Engineer: How does a small protein grip a surface that mixes exposed backbone, aromatic rings, prolines and charged side chains? Any polar group it buries gives up water and needs a new partner. The target is an actinomycete protein of peptidase inhibitor family I36, and the design is an 82-residue minibinder.

Target: MQRRLTNLRARLPQALLLAMLGLLTSTGIASATTAPPAPDCQKGEFCVWGEESYGGAVRKFDLRTSNPEECIPLPEGFNGHSFVNRLSRDVTIYQSEECTTEGDFITYPGGGTYVPQGPFVIRALKIWD

Starting binder: QAVFRAFDPTAGSTDLDPPGGIIDFRAGDRRYKLQVFRIGPDRYHLYLLRLDDDDAEYVADADLSRAETRAVVEEALRLQAQ

Predicted complex (target, then binder):
């Protein structure tokens, strides 16, 4: 039987993650009665928000409307602060609105990556093949 | 520039200094991903995600201390090894 609190210093809010890991191993059933709200980003989308923790205005990108390996500047005045990559492709976020490597940039894997606090203000992105 | 990376299983929980990491593991008939983001010197934001083919569905998240994050990461690594 998986111990839900493997050390006594775990706080009650953090016990949710430990309990979910333990419950998944002992019963195979998620027993949470209320799931936290998921960010509004659908499978097959890359979503970027104007505030941390998926707050504010959102811009959504998919492969139907975006060409891989092309720089995609965010709309003028839109500063990205959080994002979710639900594409099956890697995505690079850029501080530069021209996707130059003189500013900060980081590549995040496809297949579901949830980032509640971007490491810098995001002004552009690229979706990779 | 930094690349978002998986944790090194041979380094264990002591490898919490990188800005982020991912641990894939199985529980029952399902596959899961634990994402770990360092958001401060002793503050981490963790995501538990359920894997599907080329996607991951959100299950839960929390802000944890370094010690709490180490406990969760060690459990995820134990599950990965089973």
């Amino acid at each position: 039987m998986q111990r839900r609190l493997t050390n006594l210093r775990a706080r009650l809010p953090q016990a949710l993650l430990l309990a979910m890991l333990g419950l998944l191993t002992s019963t195979g059933i998620a027993s949470a009665t209320t799931a936290p709200p998921a960010p509004d980003c659908q499978k097959g989308e890359f979503c970027v928000w104007g505030e941390e923790s998926y707050g504010g205005a959102v811009r959504k990108f998919d492969l139907r409307t975006s060409n891989p390996e092309e720089c995609i500047p965010l709309p003028e005045g839109f500063n990205g602060h959080s994002f979710v990559n639900r594409l099956s492709r890697d995505v690079t976020i850029y501080q530069s609105e021209e996707c130059t490597t003189e500013g900060d940039f980081i590549t995040y894997p496809g297949g579901g990556t949830y980032v509640p606090q971007g490491p810098f203000v995001i002004r552009a992105l690229k979706i990779w093949d | 520039q930094a690349v978002f990376r998986a944790f090194d299983p041979t380094a264990g929980s002591t490898d919490l200094d990188p800005p982020g990491g991912i641990i894939d593991f199985r529980a029952g008939d399902r596959r899961y991903k634990l994402q770990v983001f360092r958001i401060g010197p002793d503050r981490y934001h963790l995501y538990l995600l359920r894997l599907d083919d080329d996607d991951a569905e959100y299950v839960a998240d929390a802000d944890l201390s370094r010690a709490e994050t180490r406990a969760v990461v060690e459990e995820a690594l134990r599950l990965q090894a089973q």

Analyst: All the structures and outcomes here are predictions, and none comes from an experiment. Each variant is compared with the current lead, initially the starting binder.

Engineer: What happens with the binder edits K33A and R78V?

Analyst: Predicted affinity decreases. K33, on the second strand, hydrogen-bonds to the backbone of target G112, whereas alanine keeps no stable contact. Helix position 78 has no lasting contact before or after. The pose shifts: binder Q35 trades packing against target T113 for a bond to G112, and binder L48 meets target M20 while binder E75 leaves target L21. Losing the lysine may be the cause, but it is not isolated.

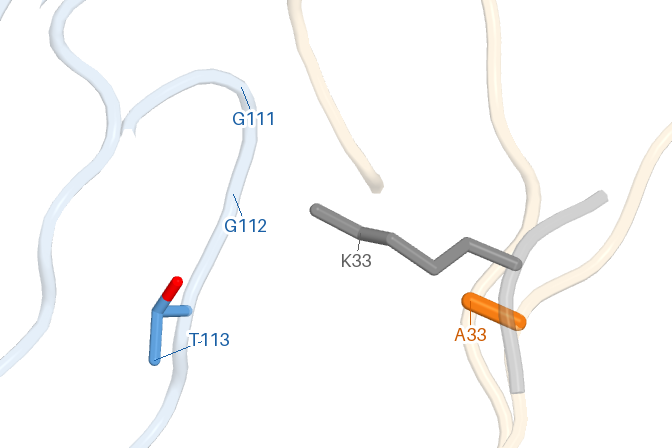
K33A beside target G111, G112 and T113, with the old side chain gray, the new one orange and target residues blue. Throughout, dashed lines are the polar contacts of just the one model drawn; a bond that most other predictions lack is treated as absent in the text.

Engineer: And A56P with Y58F, on the fourth strand?

Analyst: That is expected to be a weaker binder. The backbone of A56 hydrogen-bonds to target G111 and Y114, while Y58 rests against target P36, A38, P39 and Y114. The variant has no reliable pose. Proline lacks an amide hydrogen and could disrupt the backbone pairing, though the lost tyrosine hydroxyl may also matter.

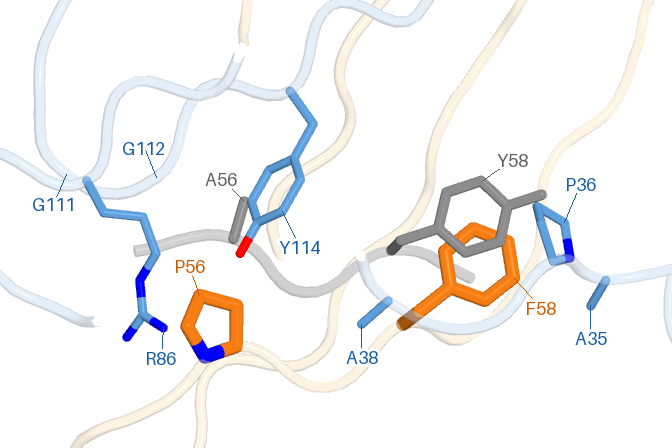
A56P and Y58F near target P36, A38, G111, G112 and Y114.

Engineer: What about Y47W, on the third strand?

Analyst: Predicted affinity decreases sharply. Y47 hydrogen-bonds to target Y54 and nestles among target Y54, Y114 and P116. With tryptophan the binder cannot be placed confidently, perhaps because the larger ring does not fit.

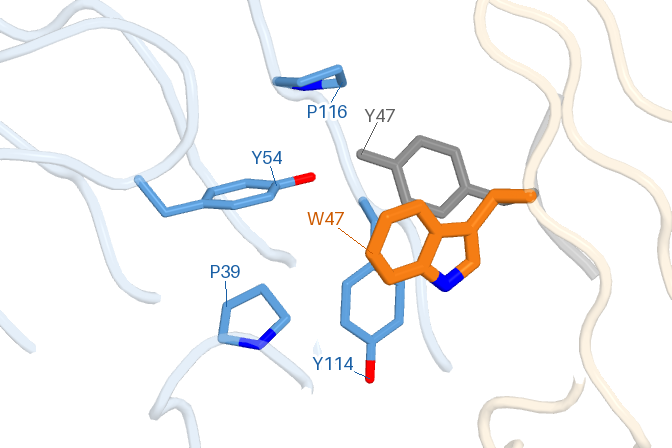
Y47W among target P39, Y54, Y114 and P116.

Engineer: How do D55T and Y58W fare?

Analyst: They are expected to give a much weaker binder. D55, on the fourth strand, lies against target K43 and forms a salt bridge with target R86. Threonine removes that charge, and tryptophan adds bulk beside the target's proline-rich loop. Either could hurt, and the new contacts are uncertain.

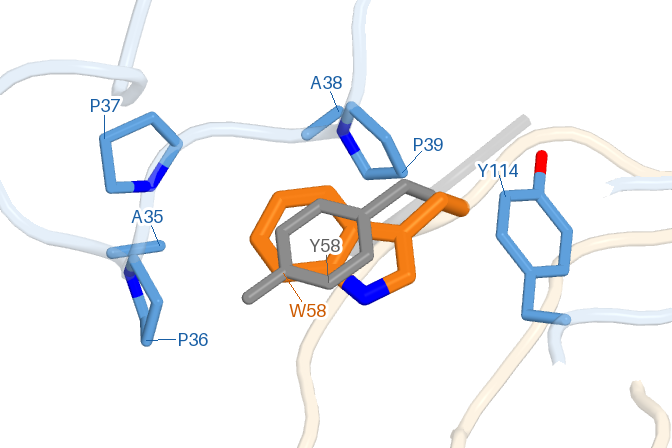
Y58W beside target P36, A38, P39 and Y114.

Engineer: What does D55Y do alone?

Analyst: It decreases predicted affinity. No dependable pose emerges, but a neutral ring cannot replace the aspartate's charge pairing with target R86, which is the likely cost.

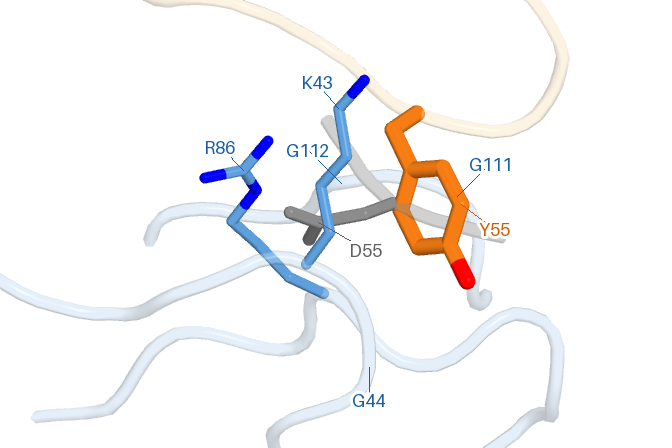
D55Y with target K43, G44 and R86.

Engineer: And D55E?

Analyst: This variant is also expected to be a weaker binder. Glutamate keeps the charge but reaches one carbon farther. Its contacts are unresolved, so I can only infer that geometry matters alongside charge near target K43 and R86.

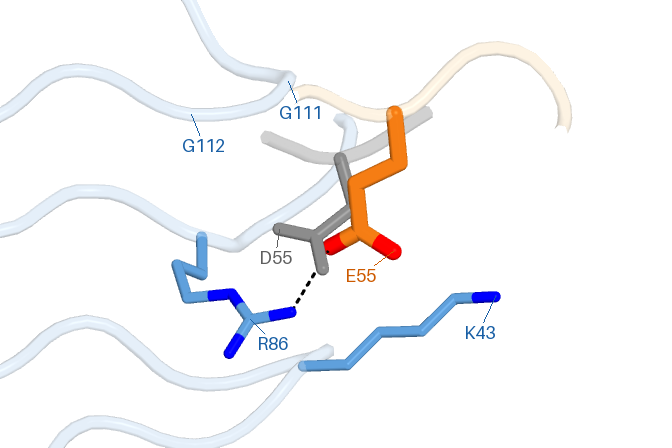
D55E near target K43, R86, G111 and G112.

Engineer: What comes of Q35I with Y47M?

Analyst: A large decrease in predicted affinity. Q35, on the second strand, touches target T113 and hydrogen-bonds to the backbone of target Y114, a bond that isoleucine's side chain cannot make. Methionine swaps the ring at binder position 47 for a flexible chain. The pose is unsettled, and the two effects cannot be separated.

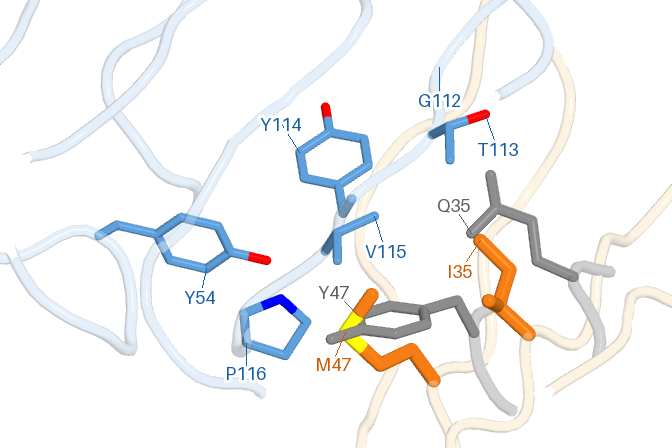
Q35I and Y47M with target Y54, T113, Y114 and P116.

Engineer: How about K33Y and L49V?

Analyst: The pair is expected to make a far weaker binder. Tyrosine replaces the amine that bonds to target G112, and valine shortens L49, a third-strand residue resting on target Y114. Both contacts may suffer, though there is no trustworthy structure to show it.

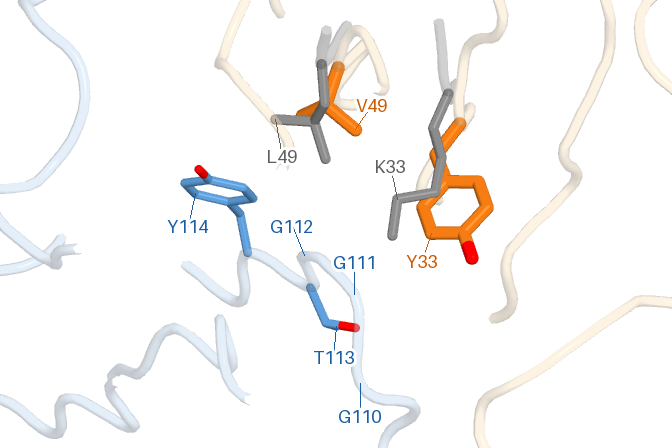
K33Y and L49V beside target G112, T113 and Y114.

Engineer: And L49K with D55S?

Analyst: Predicted affinity falls steeply. Lysine puts a charge where leucine meets target Y114, and serine removes the partner of target R86. The binding mode is unclear, but both edits make the binder more positive near a basic patch, which is plausibly unfavorable.

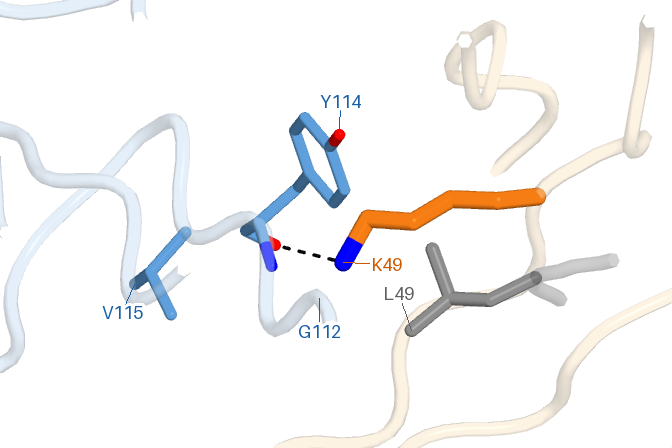
L49K near target G112, Y114 and V115.

Engineer: What about L49Y and L79F?

Analyst: A much weaker binder is expected. In the current lead, L49 contacts target Y114, and L79, on the helix, contacts target T25. Aromatic rings might crowd either spot, but without a firm pose the contacts cannot say which.

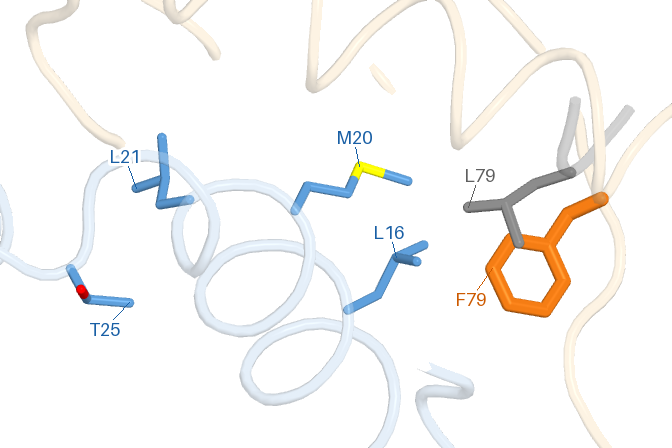
L79F with target L16, M20, L21 and T25.

Engineer: How does F4I do with D55E?

Analyst: Predicted affinity decreases greatly. F4, in the binder's opening loop, lies against target Y108, P109 and T113, and the variant has no clear placement. D55E alone costs less, which suggests that losing the flat phenyl ring adds to the damage.

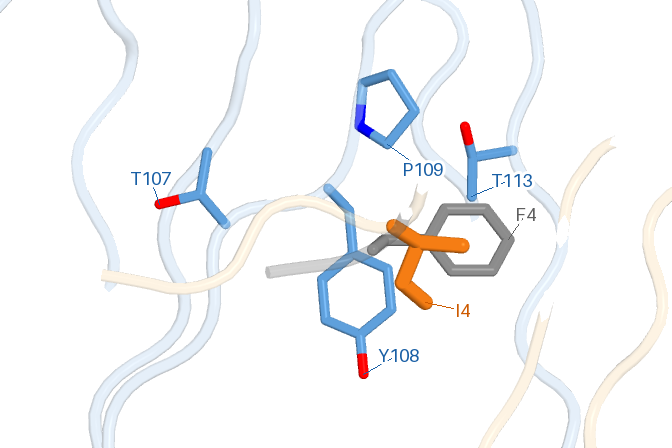
F4I beside target T107, Y108, P109 and T113.

Engineer: What happens with D55H?

Analyst: It is expected to be a far weaker binder. Histidine is mostly neutral and would probably forfeit the salt bridge to target R86. Its own contacts are uncertain and do not explain why it fares worse than tyrosine.

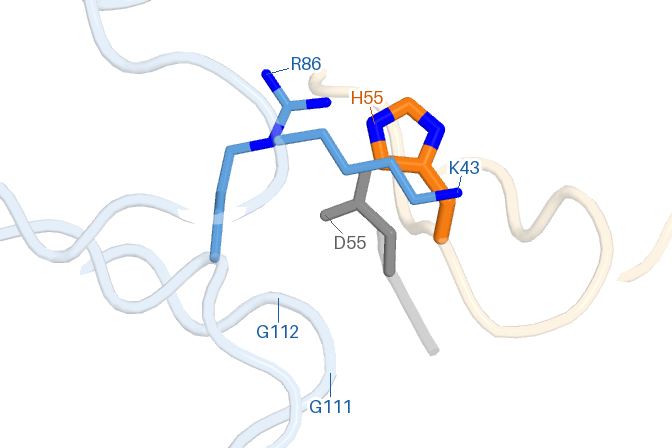
D55H laid onto the current lead's pose, near target K43 and R86.

Engineer: And L49K with D54G?

Analyst: Predicted affinity drops a long way. Binder D54, in a loop, only grazes target L87, S88 and G111. Glycine may loosen that loop, while lysine again replaces a hydrophobic contact with target Y114. No pose is reliable, and although both L49K variants fare badly, neither isolates that edit.

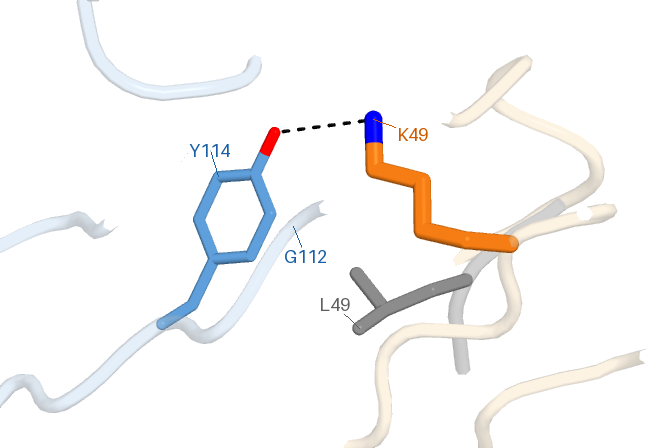
L49K beside target G112 and Y114.

Engineer: What does E57D do?

Analyst: It decreases predicted affinity. E57, on the fourth strand, just brushes target R86 and Y114, and the shorter acid yields no convincing pose. Such faint contacts do not explain the loss.

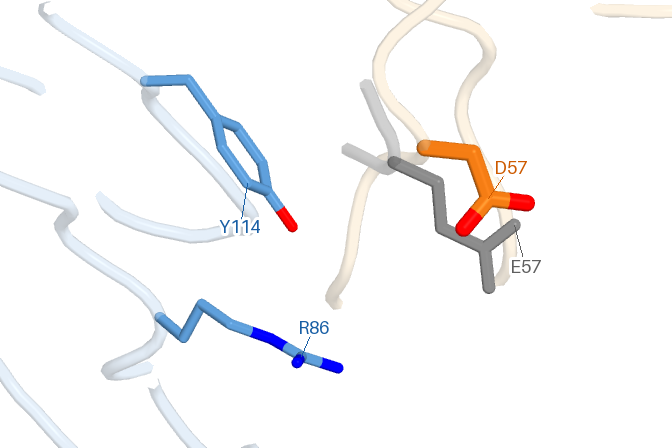
E57D with target R86 and Y114.

Engineer: How about Y58I?

Analyst: Predicted affinity increases greatly, and this variant becomes the current lead. Where tyrosine spans target P36, A38, P39 and Y114, isoleucine keeps only Y114. The pose shifts, binder Q1 gains a hydrogen bond to target T107, and binder A2 pairs with T107 backbone to backbone. A compact side chain may let the binder settle against that target strand. The earlier phenylalanine and tryptophan variants, which keep a ring here, fit that reading, though each carries another edit.

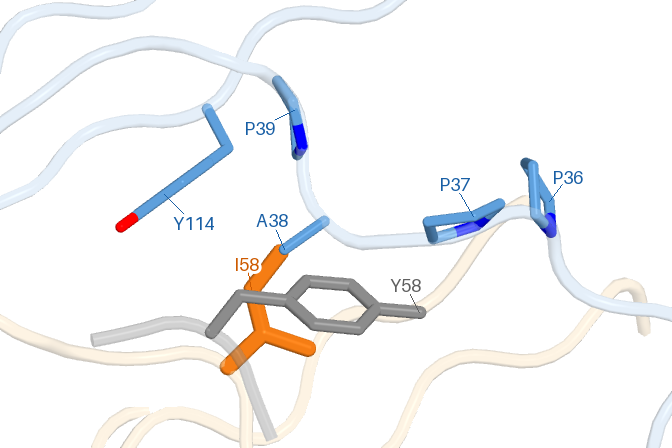
Y58I beside target P36, A38, P39 and Y114.

Engineer: With Y58I carried forward, what does D55E do?

Analyst: It is expected to make a weaker binder. Glutamate retains the salt bridge to target R86 and adds one to target K43. However, the pose moves: binder Q1 loses its bond to target T107, binder D54 leaves target S88, and binder A56 loses its backbone bond to target Y114. The longer acid seems to gain its extra pairing at the expense of the surrounding fit.

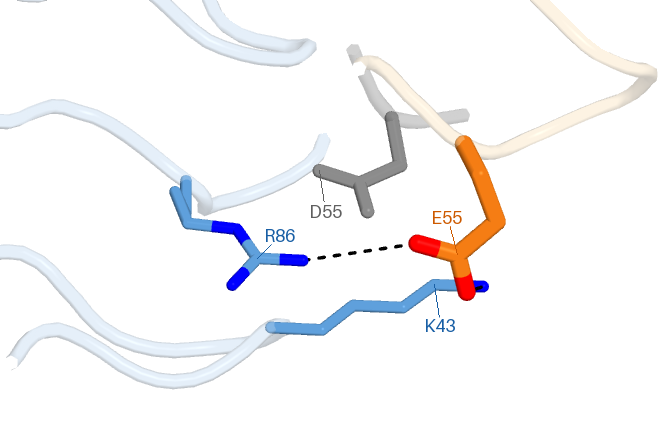
D55E near target K43 and R86, with the old binder laid onto the new pose.

Engineer: And V3L with D55H?

Analyst: Predicted affinity decreases sharply. V3, in the opening loop, makes only glancing contact with target I106 and T107, while D55 pairs with target R86. The variant cannot be positioned reliably. Histidine is the likelier cause, given its effect alone on the starting binder, but V3L may contribute.

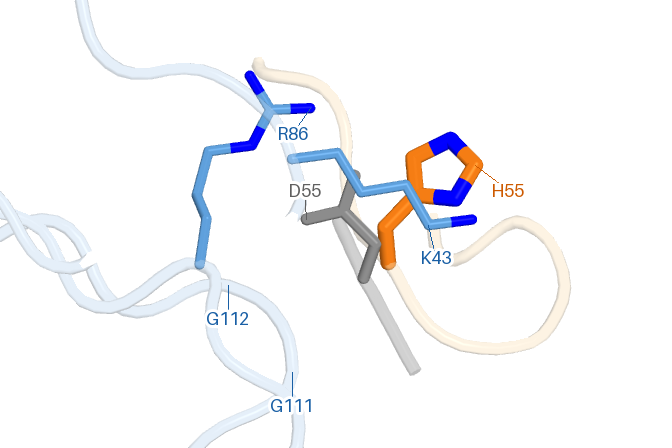
D55H laid onto the current lead's pose, with target K43, R86, G111 and G112.

Engineer: What about I39R with Y47I?

Analyst: That is expected to be a stronger binder, and both edits join the current lead. On the second strand, arginine keeps the packing that I39 has with target Q117 and adds a hydrogen bond to it. I47 still touches target P116 but gives up the tyrosine's contacts with target Y54 and Y114. Elsewhere, binder K33 gains a bond to target T113, and binder F37 leaves target Y114. The new bonds may outweigh the lost contacts, or the smaller residue may fit better, so neither edit gets sole credit.

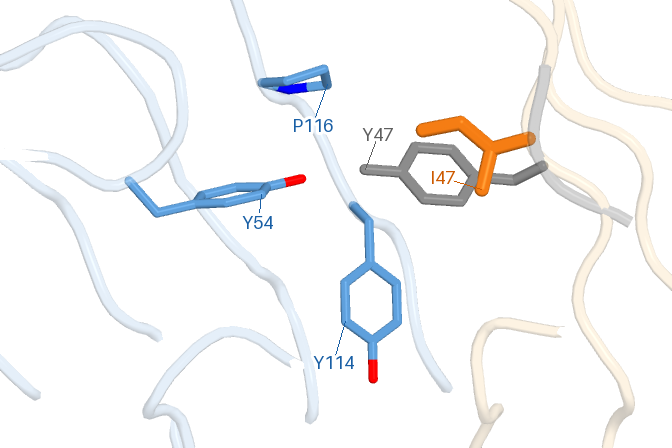
Y47I among target Y54, Y114 and P116.

Engineer: Which design is best overall?

Analyst: The one carrying I39R, Y47I and Y58I. It is expected to be a much stronger binder than the start, and its interface is predicted with confidence.

Final binder: QAVFRAFDPTAGSTDLDPPGGIIDFRAGDRRYKLQVFRRGPDRYHLILLRLDDDDAEIVADADLSRAETRAVVEEALRLQAQ

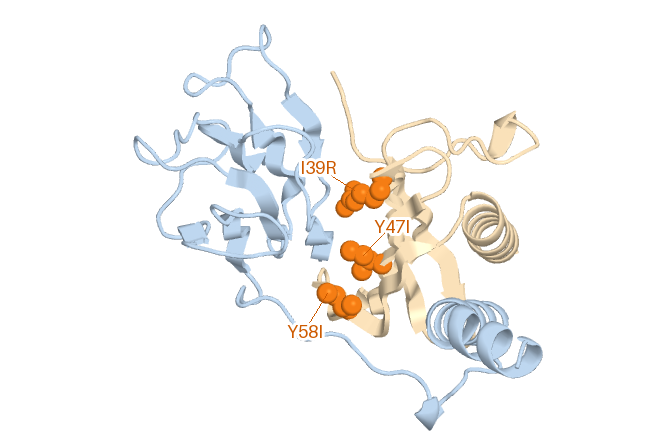
The final complex, with the target pale blue, the binder pale orange and side chains that differ from the start as orange spheres.

Engineer: So what does this target want from a binder?

Analyst: The predictions favor satisfying its exposed backbone. Binder A2 and F4 pair with target T107, and binder A56 bonds to target G111 and Y114. The polar side chains of binder K33 and Q35 reach the backbone of target G112 and Y114.

Around those bonds they favor hydrophobic packing: a phenyl ring at binder position 4 against target Y108, leucine at 49 against target Y114, and compact isoleucine at 58 against target P36 and Y114, the clearest single gain. Binder F37 and I47 cover target P116, and binder L46, L48 and V72 meet target M20. They also favor a short acid at binder position 55 for target R86. Arginine at 39 suits target Q117, though it is supported only together with I47.

The predictions argue against replacing binder D55, even with glutamate, shortening E57, or putting tryptophan at 47. Proline at 56 and replacements of F4, K33, Q35 or L49 also look unfavorable, although that evidence comes only from paired edits.